A site that mixes exposed aromatic rings with charged side chains poses a double problem: a binder has to cover the greasy surfaces while giving partners to the polar groups it takes out of water. The target here, the Amycolatopsis immunity protein Imm1 or possibly one domain of it, presented such a site to a small helical binder. Every structure and every effect on binding below was computed rather than measured.

The target sequence was: MSEPSTRGLDWWRGDRARWVELCFTASPDESAADLHAAARAAVLRELFEDSTDEDADFLVYLLAQETLMHQSGWSFSDSMGMAALLVAERKRLADVFALWNAKNANFDTMFGLDSELLFAPGVEETIVFVEASDDPARDGIMRYVSGTSLPTDTEVSARMAGLRHYHTA

The starting binder was: SEKKEKIEELKEKLKELLEILVEGVDEDDKKIMIDFVDAGFEFPQDPDKERIMKDIIREIKGSPKKELYKEFREVYKEAMKLKNE

The predicted pose of the binder on its target:
């Protein structure tokens, strides 16, 4: 099998069974948060340059692995921020739950991952969708939005564009 | 209850750590972090307050206090674990 760090996006797009090679894998000595963190970051950087709506499930998978890493670790990494932005840019209503779970992964992500990303498909549309859902995160999201001054759709778009600029370095 | 008492102990420990971690931060901004702990770790329900929290965390992580911040995070994780049980 080829090394993950030497493969291109077509390799990952060709077979979902390969994604497990990018899964969160705790380091035995705990000096590194995750054995696959560097490979995952490299793949996310490639996707940042060259992703489409066909990558949406792969992006959610990668975000979920970043979430697991951050639940066991300490920080809010650029890789998680990039994964969250790429997921949000696909504008799929159901991805709000993955974004919420990432935002709640640890203390740093709670305030580091911008809440605008939750509403990428539309603020009103996302709230209606979440309210009708049976996902475990539904009640937490509904509490959050019920007492919060929400962004406008224009503010959401502007924040996402700003995050894309931040990651373009 | 025993769980409630333990959570309150952990909240007090978090506030002790915050006193050191946020030394030099504006008093109104400090209050936002203290209120988050006292309220039982609920989002402040205000995007401006979330931004302030984000900025404080960035300052702590860029300072010599990062080891103390690791202790704060471990106490926070324990408190959240008990809260969610």
């Amino acid at each position: 099998m080829s090394e993950p760090s030497t493969r291109g996006l077509d390799w990952w797009r060709g077979d979902r069974a390969r994604w497990v090679e990018l899964c969160f894998t705790a380091s035995p000595d705990e000096s590194a948060a995750d054995l696959h963190a560097a490979a995952r970051a490299a793949v996310l950087r490639e996707l940042f340059e060259d992703s489409t709506d066909e990558d949406a499930d792969f992006l959610v998978y990668l975000l979920a692995q970043e979430t697991l890493m951050h639940q066991s670790g300490w920080s809010f990494s650029d890789s998680m921020g990039m994964a969250a932005l790429l997921v949000a840019e696909r504008k799929r209503l159901a991805d709000v739950f993955a974004l919420w779970n990432a935002k709640n992964a640890n203390f740093d992500t709670m305030f580091g991952l911008d809440s605008e990303l939750l509403f990428a498909p539309g603020v009103e549309e996302t709230i209606v969708f979440v309210e009708a859902s049976d996902d475990p995160a539904r009640d937490g999201i509904m509490r959050y939005v019920s007492g919060t001054s929400l962004p406008t759709d224009t503010e959401v778009s502007a924040r996402m564009a700003g995050l894309r600029h931040y990651h373009t370095a | 209850s025993e769980k409630k008492e333990k959570i309150e102990e952990l909240k007090e420990k978090l506030k002790e750590l915050l006193e050191i971690l946020v030394e030099g931060v504006d008093e109104d901004d400090k209050k936002i972090m203290i209120d988050f702990v006292d309220a039982g770790f609920e989002f402040p329900q205000d995007p401006d307050k979330e931004r302030i929290m984000k900025d404080i965390i960035r300052e702590i992580k860029g300072s010599p206090k990062k080891e103390l911040y690791k202790e704060f995070r471990e106490v926070y994780k324990e408190a959240m674990k008990l809260k969610n049980e």

Each step mutated the running best, initially this starting design, and was compared with it.

The first step put methionine in place of Phe72 and alanine in place of Lys77, both in the binder's fourth helix. Phe72 had rested on target Phe107, while Lys77 had only grazed target Gln71, Ser72 and Gly73. The predicted grip was greatly loosened, and the starting design was kept. No reliable bound arrangement emerged. Losing ring-to-ring packing was a plausible cause, though the mutations were not tested separately.

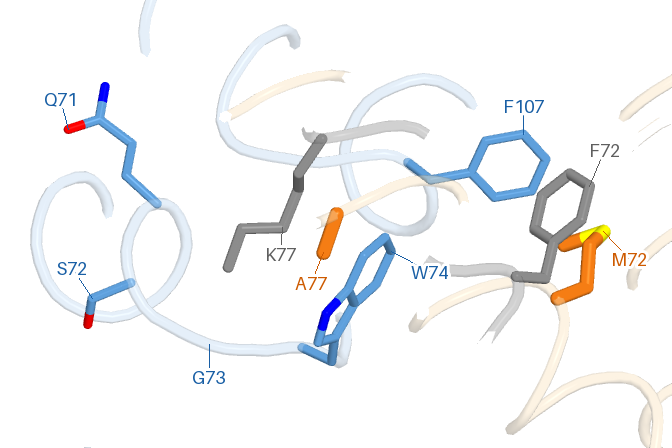
Methionine in place of Phe72 and alanine in place of Lys77 are shown with target Phe107 and Gln71 to Trp74, with old side chains gray, new ones orange and target residues blue. Each close-up shows one of several predicted models, with close polar atoms joined by dashes; only those that persist from model to model count as bonds in the text.

The next step put glutamate in place of Asp46, a loop residue that brushed target Thr148, and tryptophan in place of Tyr69, which lay in the fourth helix against target Phe107 and Asp108 and hydrogen-bonded to the latter. The modelled complex appeared far less stable than the running best, and both mutations were dropped. Glu46 found no lasting partner, and Trp69 touched only Phe107. The bulkier ring apparently could not reproduce the tyrosine hydroxyl's bond to Asp108.

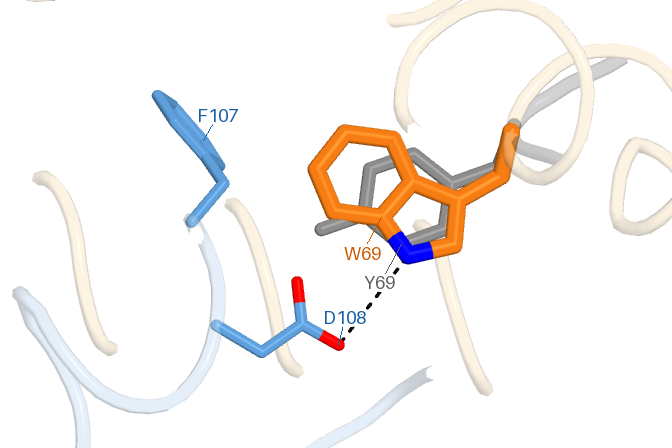
Tryptophan in place of Tyr69 is shown with target Phe107 and Asp108.

Glutamate in place of Met53, a third-helix residue lying on target Phe111, was then combined with isoleucine in place of Tyr69, the partner of target Phe107 and Asp108. Predicted binding was much weaker than that of the running best, which stayed unchanged. The variant could not be placed with confidence. A charge against an aromatic face and a missing hydroxyl could each have been responsible.

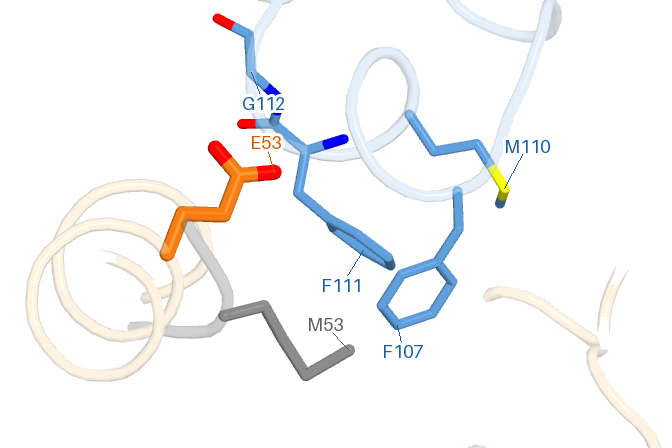
Glutamate in place of Met53, laid onto the earlier design's pose, is shown with target Phe107, Met110, Phe111 and Gly112.

Proline in place of Phe43 altered a binder loop residue that had nestled among target Trp100, Lys103, Asn104, Met110, Phe111 and Tyr144. The variant was predicted to bind about equally well and was not adopted. Pro43 retained Trp100, Met110 and Tyr144, while the neighboring binder Pro44 took over Phe111. That sharing may have compensated for the smaller ring.

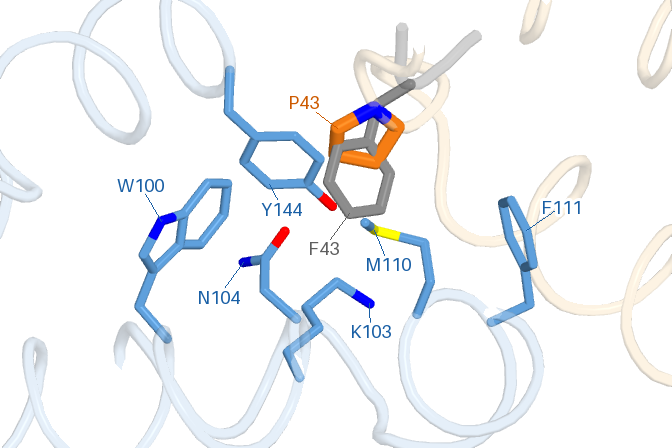
Proline in place of Phe43 is shown with target Trp100, Lys103, Asn104, Met110, Phe111 and Tyr144.

The binder was next altered by leucine in place of Phe36 and methionine in place of Tyr69. From the second helix, Phe36 had covered target Phe107, Met110 and Phe111, while Tyr69 had held Phe107 and Asp108. The computed grip slackened sharply, and the pair was discarded. No dependable pose was found. Both replacements were hydrophobic, suggesting that greasiness could not substitute for ring shape, the hydroxyl, or both.

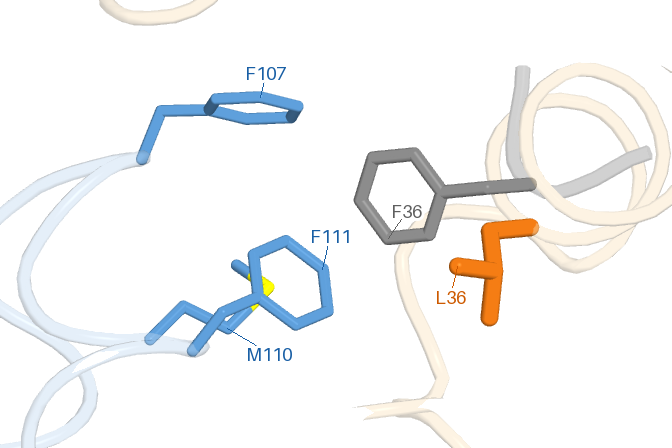
Leucine in place of Phe36 is shown with target Phe107, Met110 and Phe111.

Another step put histidine in place of Lys61, in the third helix, and threonine in place of Tyr69. Both old residues had engaged target Asp108, lysine through a salt bridge and tyrosine through a hydrogen bond. The predicted complex looked far less stable than the running best and was set aside. Its arrangement was uncertain. Threonine's hydroxyl sits close to the backbone, so the shorter side chains may have left Asp108 unpartnered.

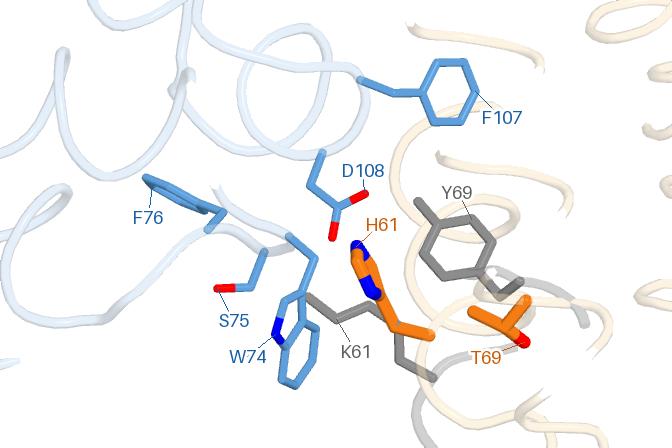
Histidine in place of Lys61 and threonine in place of Tyr69, laid onto the earlier design's pose, are shown with target Trp74, Ser75, Phe76, Phe107 and Asp108.

Tyrosine in place of Lys61 then changed that salt-bridging partner of target Asp108 on its own. Predicted binding was stronger, and this variant became the running best. Tyr61 packed against target Ser75 and Asp108 and hydrogen-bonded to both, using the backbone of Ser75. Binder Ile57 also reached Asp108, and binder Glu74 bonded to target Trp74. A ring that added packing while still satisfying the carboxylate seemed worth more than the flexible lysine's charge.

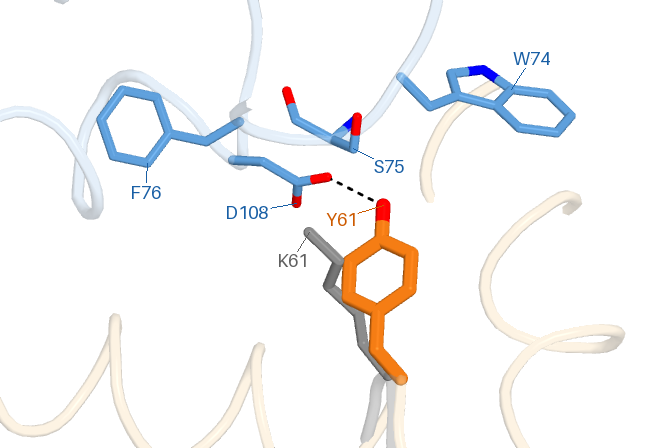
Tyrosine in place of Lys61 is shown with target Trp74, Ser75, Phe76 and Asp108.

With Tyr61 retained, the following step put isoleucine in place of Tyr69 and aspartate in place of Glu74, changing the fourth helix's links to target Phe107 and Asp108 and to target Trp74, respectively. This variant was expected to bind far worse and was not kept. It had no trustworthy pose. Every variant lacking Tyr69 had now fared badly, which implicated the tyrosine, although each had carried a second mutation.

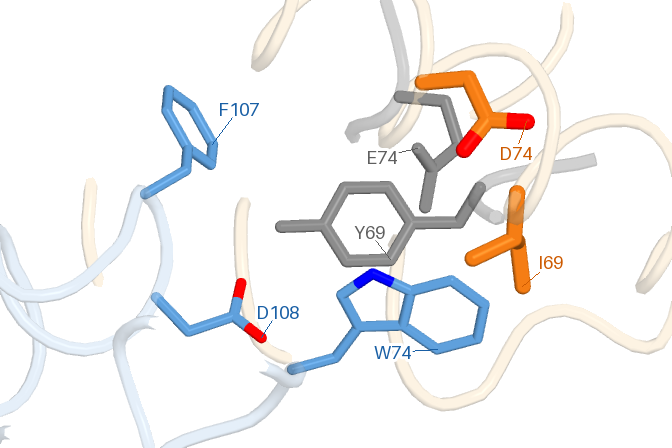
Isoleucine in place of Tyr69 and aspartate in place of Glu74, laid onto the earlier design's pose, are shown with target Trp74, Phe107 and Asp108.

Methionine in place of Lys54 came together with histidine in place of Arg73. In the third helix, Lys54 had touched target Phe111 and Gly112, bonded to the Gly112 backbone and paired with Asp114, close to the like charge of Arg159. In the fourth, Arg73 had lain on target Trp74 and paired with Asp108. The modelled grip tightened, and both mutations entered the running best.

Met54 packed on target Phe76, Phe111 and Gly112. His73 fitted among target Trp74, Asn106, Phe107 and Asp108, hydrogen-bonding to the last. Binder Tyr61 and Tyr69 gained contact with Trp74, while binder Glu74 lost its bond there. Broader packing and relief from charge repulsion may have outweighed the lost salt bridges, but neither mutation could be credited alone.

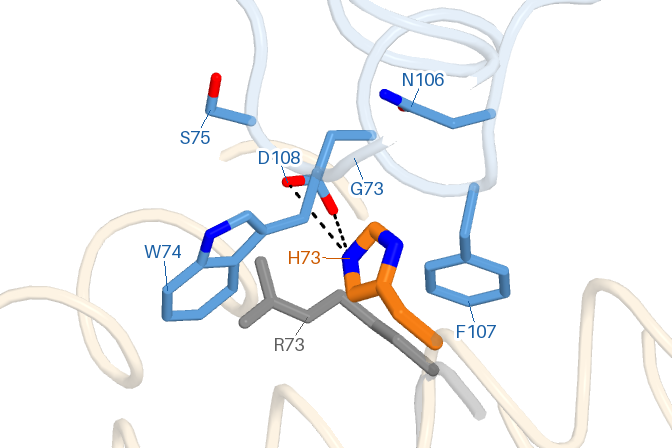
Histidine in place of Arg73 is shown with target Trp74, Asn106, Phe107 and Asp108.

Next came arginine in place of Met33, a second-helix contact of target Phe107, and methionine in place of Tyr61, which had packed on target Trp74, Ser75 and Asp108 and bonded to the latter two. The computed complex appeared much less stable, so the running best stood. Arg33 made no persistent contact, and Met61 kept only Trp74. Binder Phe43 lost much of its packing, although binder Arg51 paired with target Asp114. Methionine's inability to replace the tyrosine's hydrogen bonds offered one explanation.

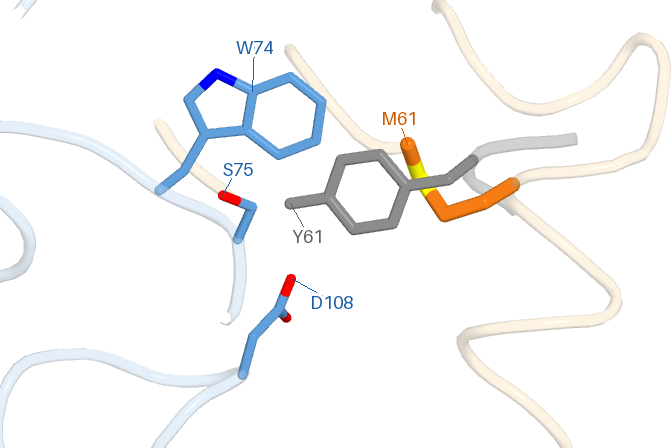
Methionine in place of Tyr61 is shown with target Trp74, Ser75 and Asp108.

Alanine in place of Met33, the Phe107 contact, was then paired with proline in place of Phe43, which at this stage touched target Trp100, Lys103, Met110 and Tyr144. Predicted binding was on par with the running best, and neither mutation was carried forward. Ala33 fell out of steady contact, while Pro43 kept all but Lys103. Binder Pro44, Gln45 and Arg51 gained target Phe111, the Arg143 backbone and Asp114, respectively. The Met33 contact thus seemed dispensable, at least in this setting.

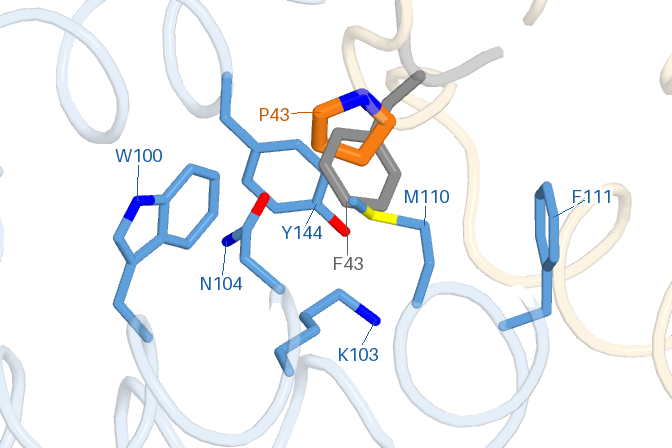
Proline in place of Phe43 is shown with target Trp100, Lys103, Met110 and Tyr144.

A further step put tryptophan in place of Phe41, a loop residue skimming target Met110, and phenylalanine in place of Ile57, which sat in the third helix against target Phe107 and Asp108. The variant was predicted to bind far worse and was dropped. Trp41 still only skimmed Met110, while Phe57 exchanged Asp108 for Phe111. Despite some new contacts elsewhere, binder Met33 left Phe107 and binder Tyr61 lost its bond to the Ser75 backbone. The added bulk may have pushed neighbors out of position.

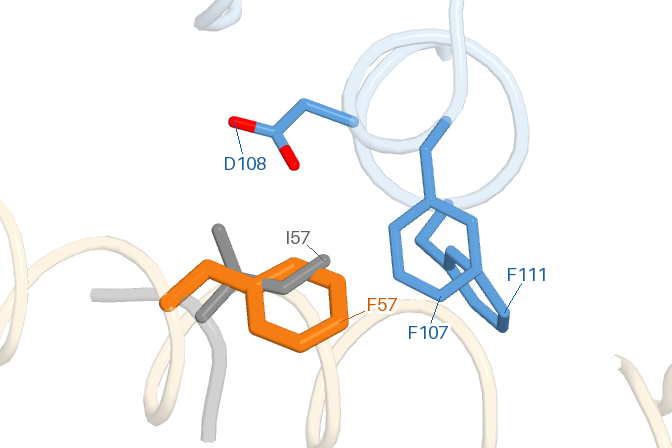
Phenylalanine in place of Ile57 is shown with target Phe107, Asp108 and Phe111.

The binder then received leucine in place of Glu50 and asparagine in place of Lys70. From the third helix, Glu50 had paired with target Lys103, bonded to Tyr144 and touched Phe111; from the fourth, Lys70 had leaned on target Trp74. The predicted hold weakened greatly, and the running best remained. No convincing pose formed. Leucine could serve neither polar partner of Glu50, though shortening residue 70 may also have mattered.

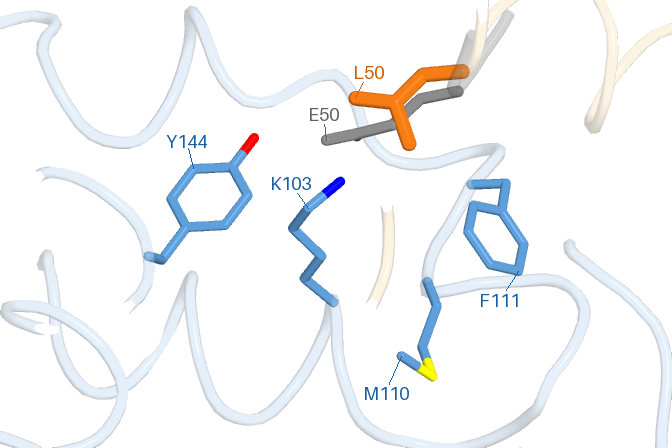
Leucine in place of Glu50, laid onto the earlier design's pose, is shown with target Lys103, Met110, Phe111 and Tyr144.

Glutamine in place of Glu42, in the loop, and glutamine in place of Arg51, in the third helix, changed residues that had formed salt bridges with target Arg143 and Glu116, respectively. The modelled complex appeared far less stable and was not retained. Gln42 merely brushed target Gly147, and Gln51 had no steady partner. Binder Pro44 gained target Phe111, but binder Glu50 lost Lys103, Phe111 and Tyr144, suggesting that one or both charges had helped position this side of the interface.

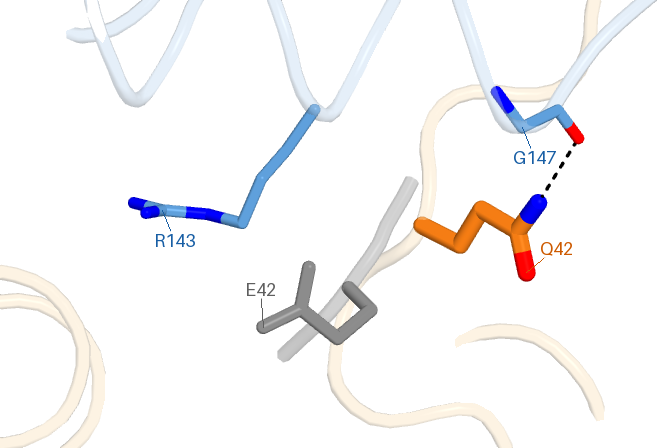
Glutamine in place of Glu42 is shown with target Arg143 and Gly147.

Isoleucine in place of Met53, which lay on target Phe111, was combined with phenylalanine in place of Tyr76, a fourth-helix contact of target Phe107. Computed binding was stronger, making this the running best. Ile53 spanned Phe107 and Phe111, and the binder's new Phe76 reached Met110 as well as Phe107. Binder Tyr61 moved its backbone bond from target Ser75 to target Phe76, binder Arg51 paired with target Asp114, and binder Gln45 left target Gly147. The pair probably covered the hydrophobic patch more snugly, though their individual contributions were unknown.

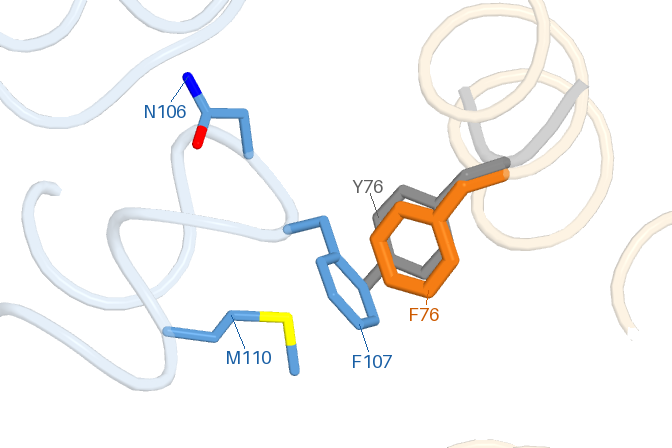
Phenylalanine in place of Tyr76 is shown with target Asn106, Phe107 and Met110.

Tyrosine in place of Lys66 changed a fourth-helix residue resting on target Trp74. The variant was expected to bind about equally well and was not adopted. Tyr66 also rested on Trp74, so the ring apparently offered little beyond lysine's hydrocarbon stem.

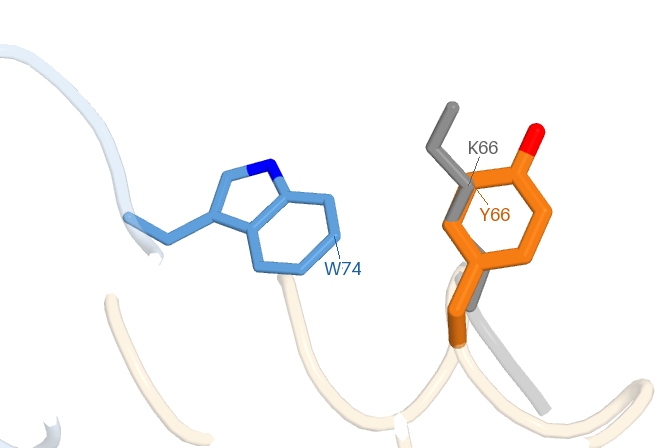
Tyrosine in place of Lys66 is shown with target Trp74.

The best design overall carried Ile53, Met54, Tyr61, His73 and Phe76. It was predicted to bind far better than the start, with a confidently modelled interface.

Its sequence was: SEKKEKIEELKEKLKELLEILVEGVDEDDKKIMIDFVDAGFEFPQDPDKERIIMDIIREIYGSPKKELYKEFHEVFKEAMKLKNE

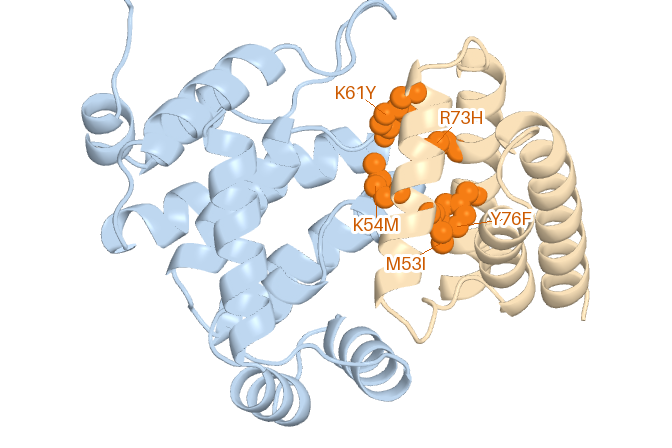
The final complex is shown with the target pale blue, the binder pale orange and the side chains that differ from the start as orange spheres.

The predictions favored a close-fitting hydrophobic cover over target Phe107, Met110 and Phe111, made of aromatic rings at binder positions 36, 72 and 76 and nonaromatic side chains at 53, 54 and 57. Beside it, target Asp108 was best served by rings able to hydrogen-bond: binder Tyr61, Tyr69 and His73, which also packed on target Trp74. Further out, the favored design kept complementary charges, with binder Glu50 facing Lys103, Glu42 facing Arg143, and Arg51 facing Asp114 and Glu116. Binder positions 33, 43 and 66 tolerated at least some substitutions.

The predictions argued against replacing Tyr61 or Tyr69, shrinking Phe36 or Phe72, placing a charge at 53, enlarging Ile57, or neutralizing those outer charges. Because these warnings came from paired mutations, they remained inferences about the individual positions.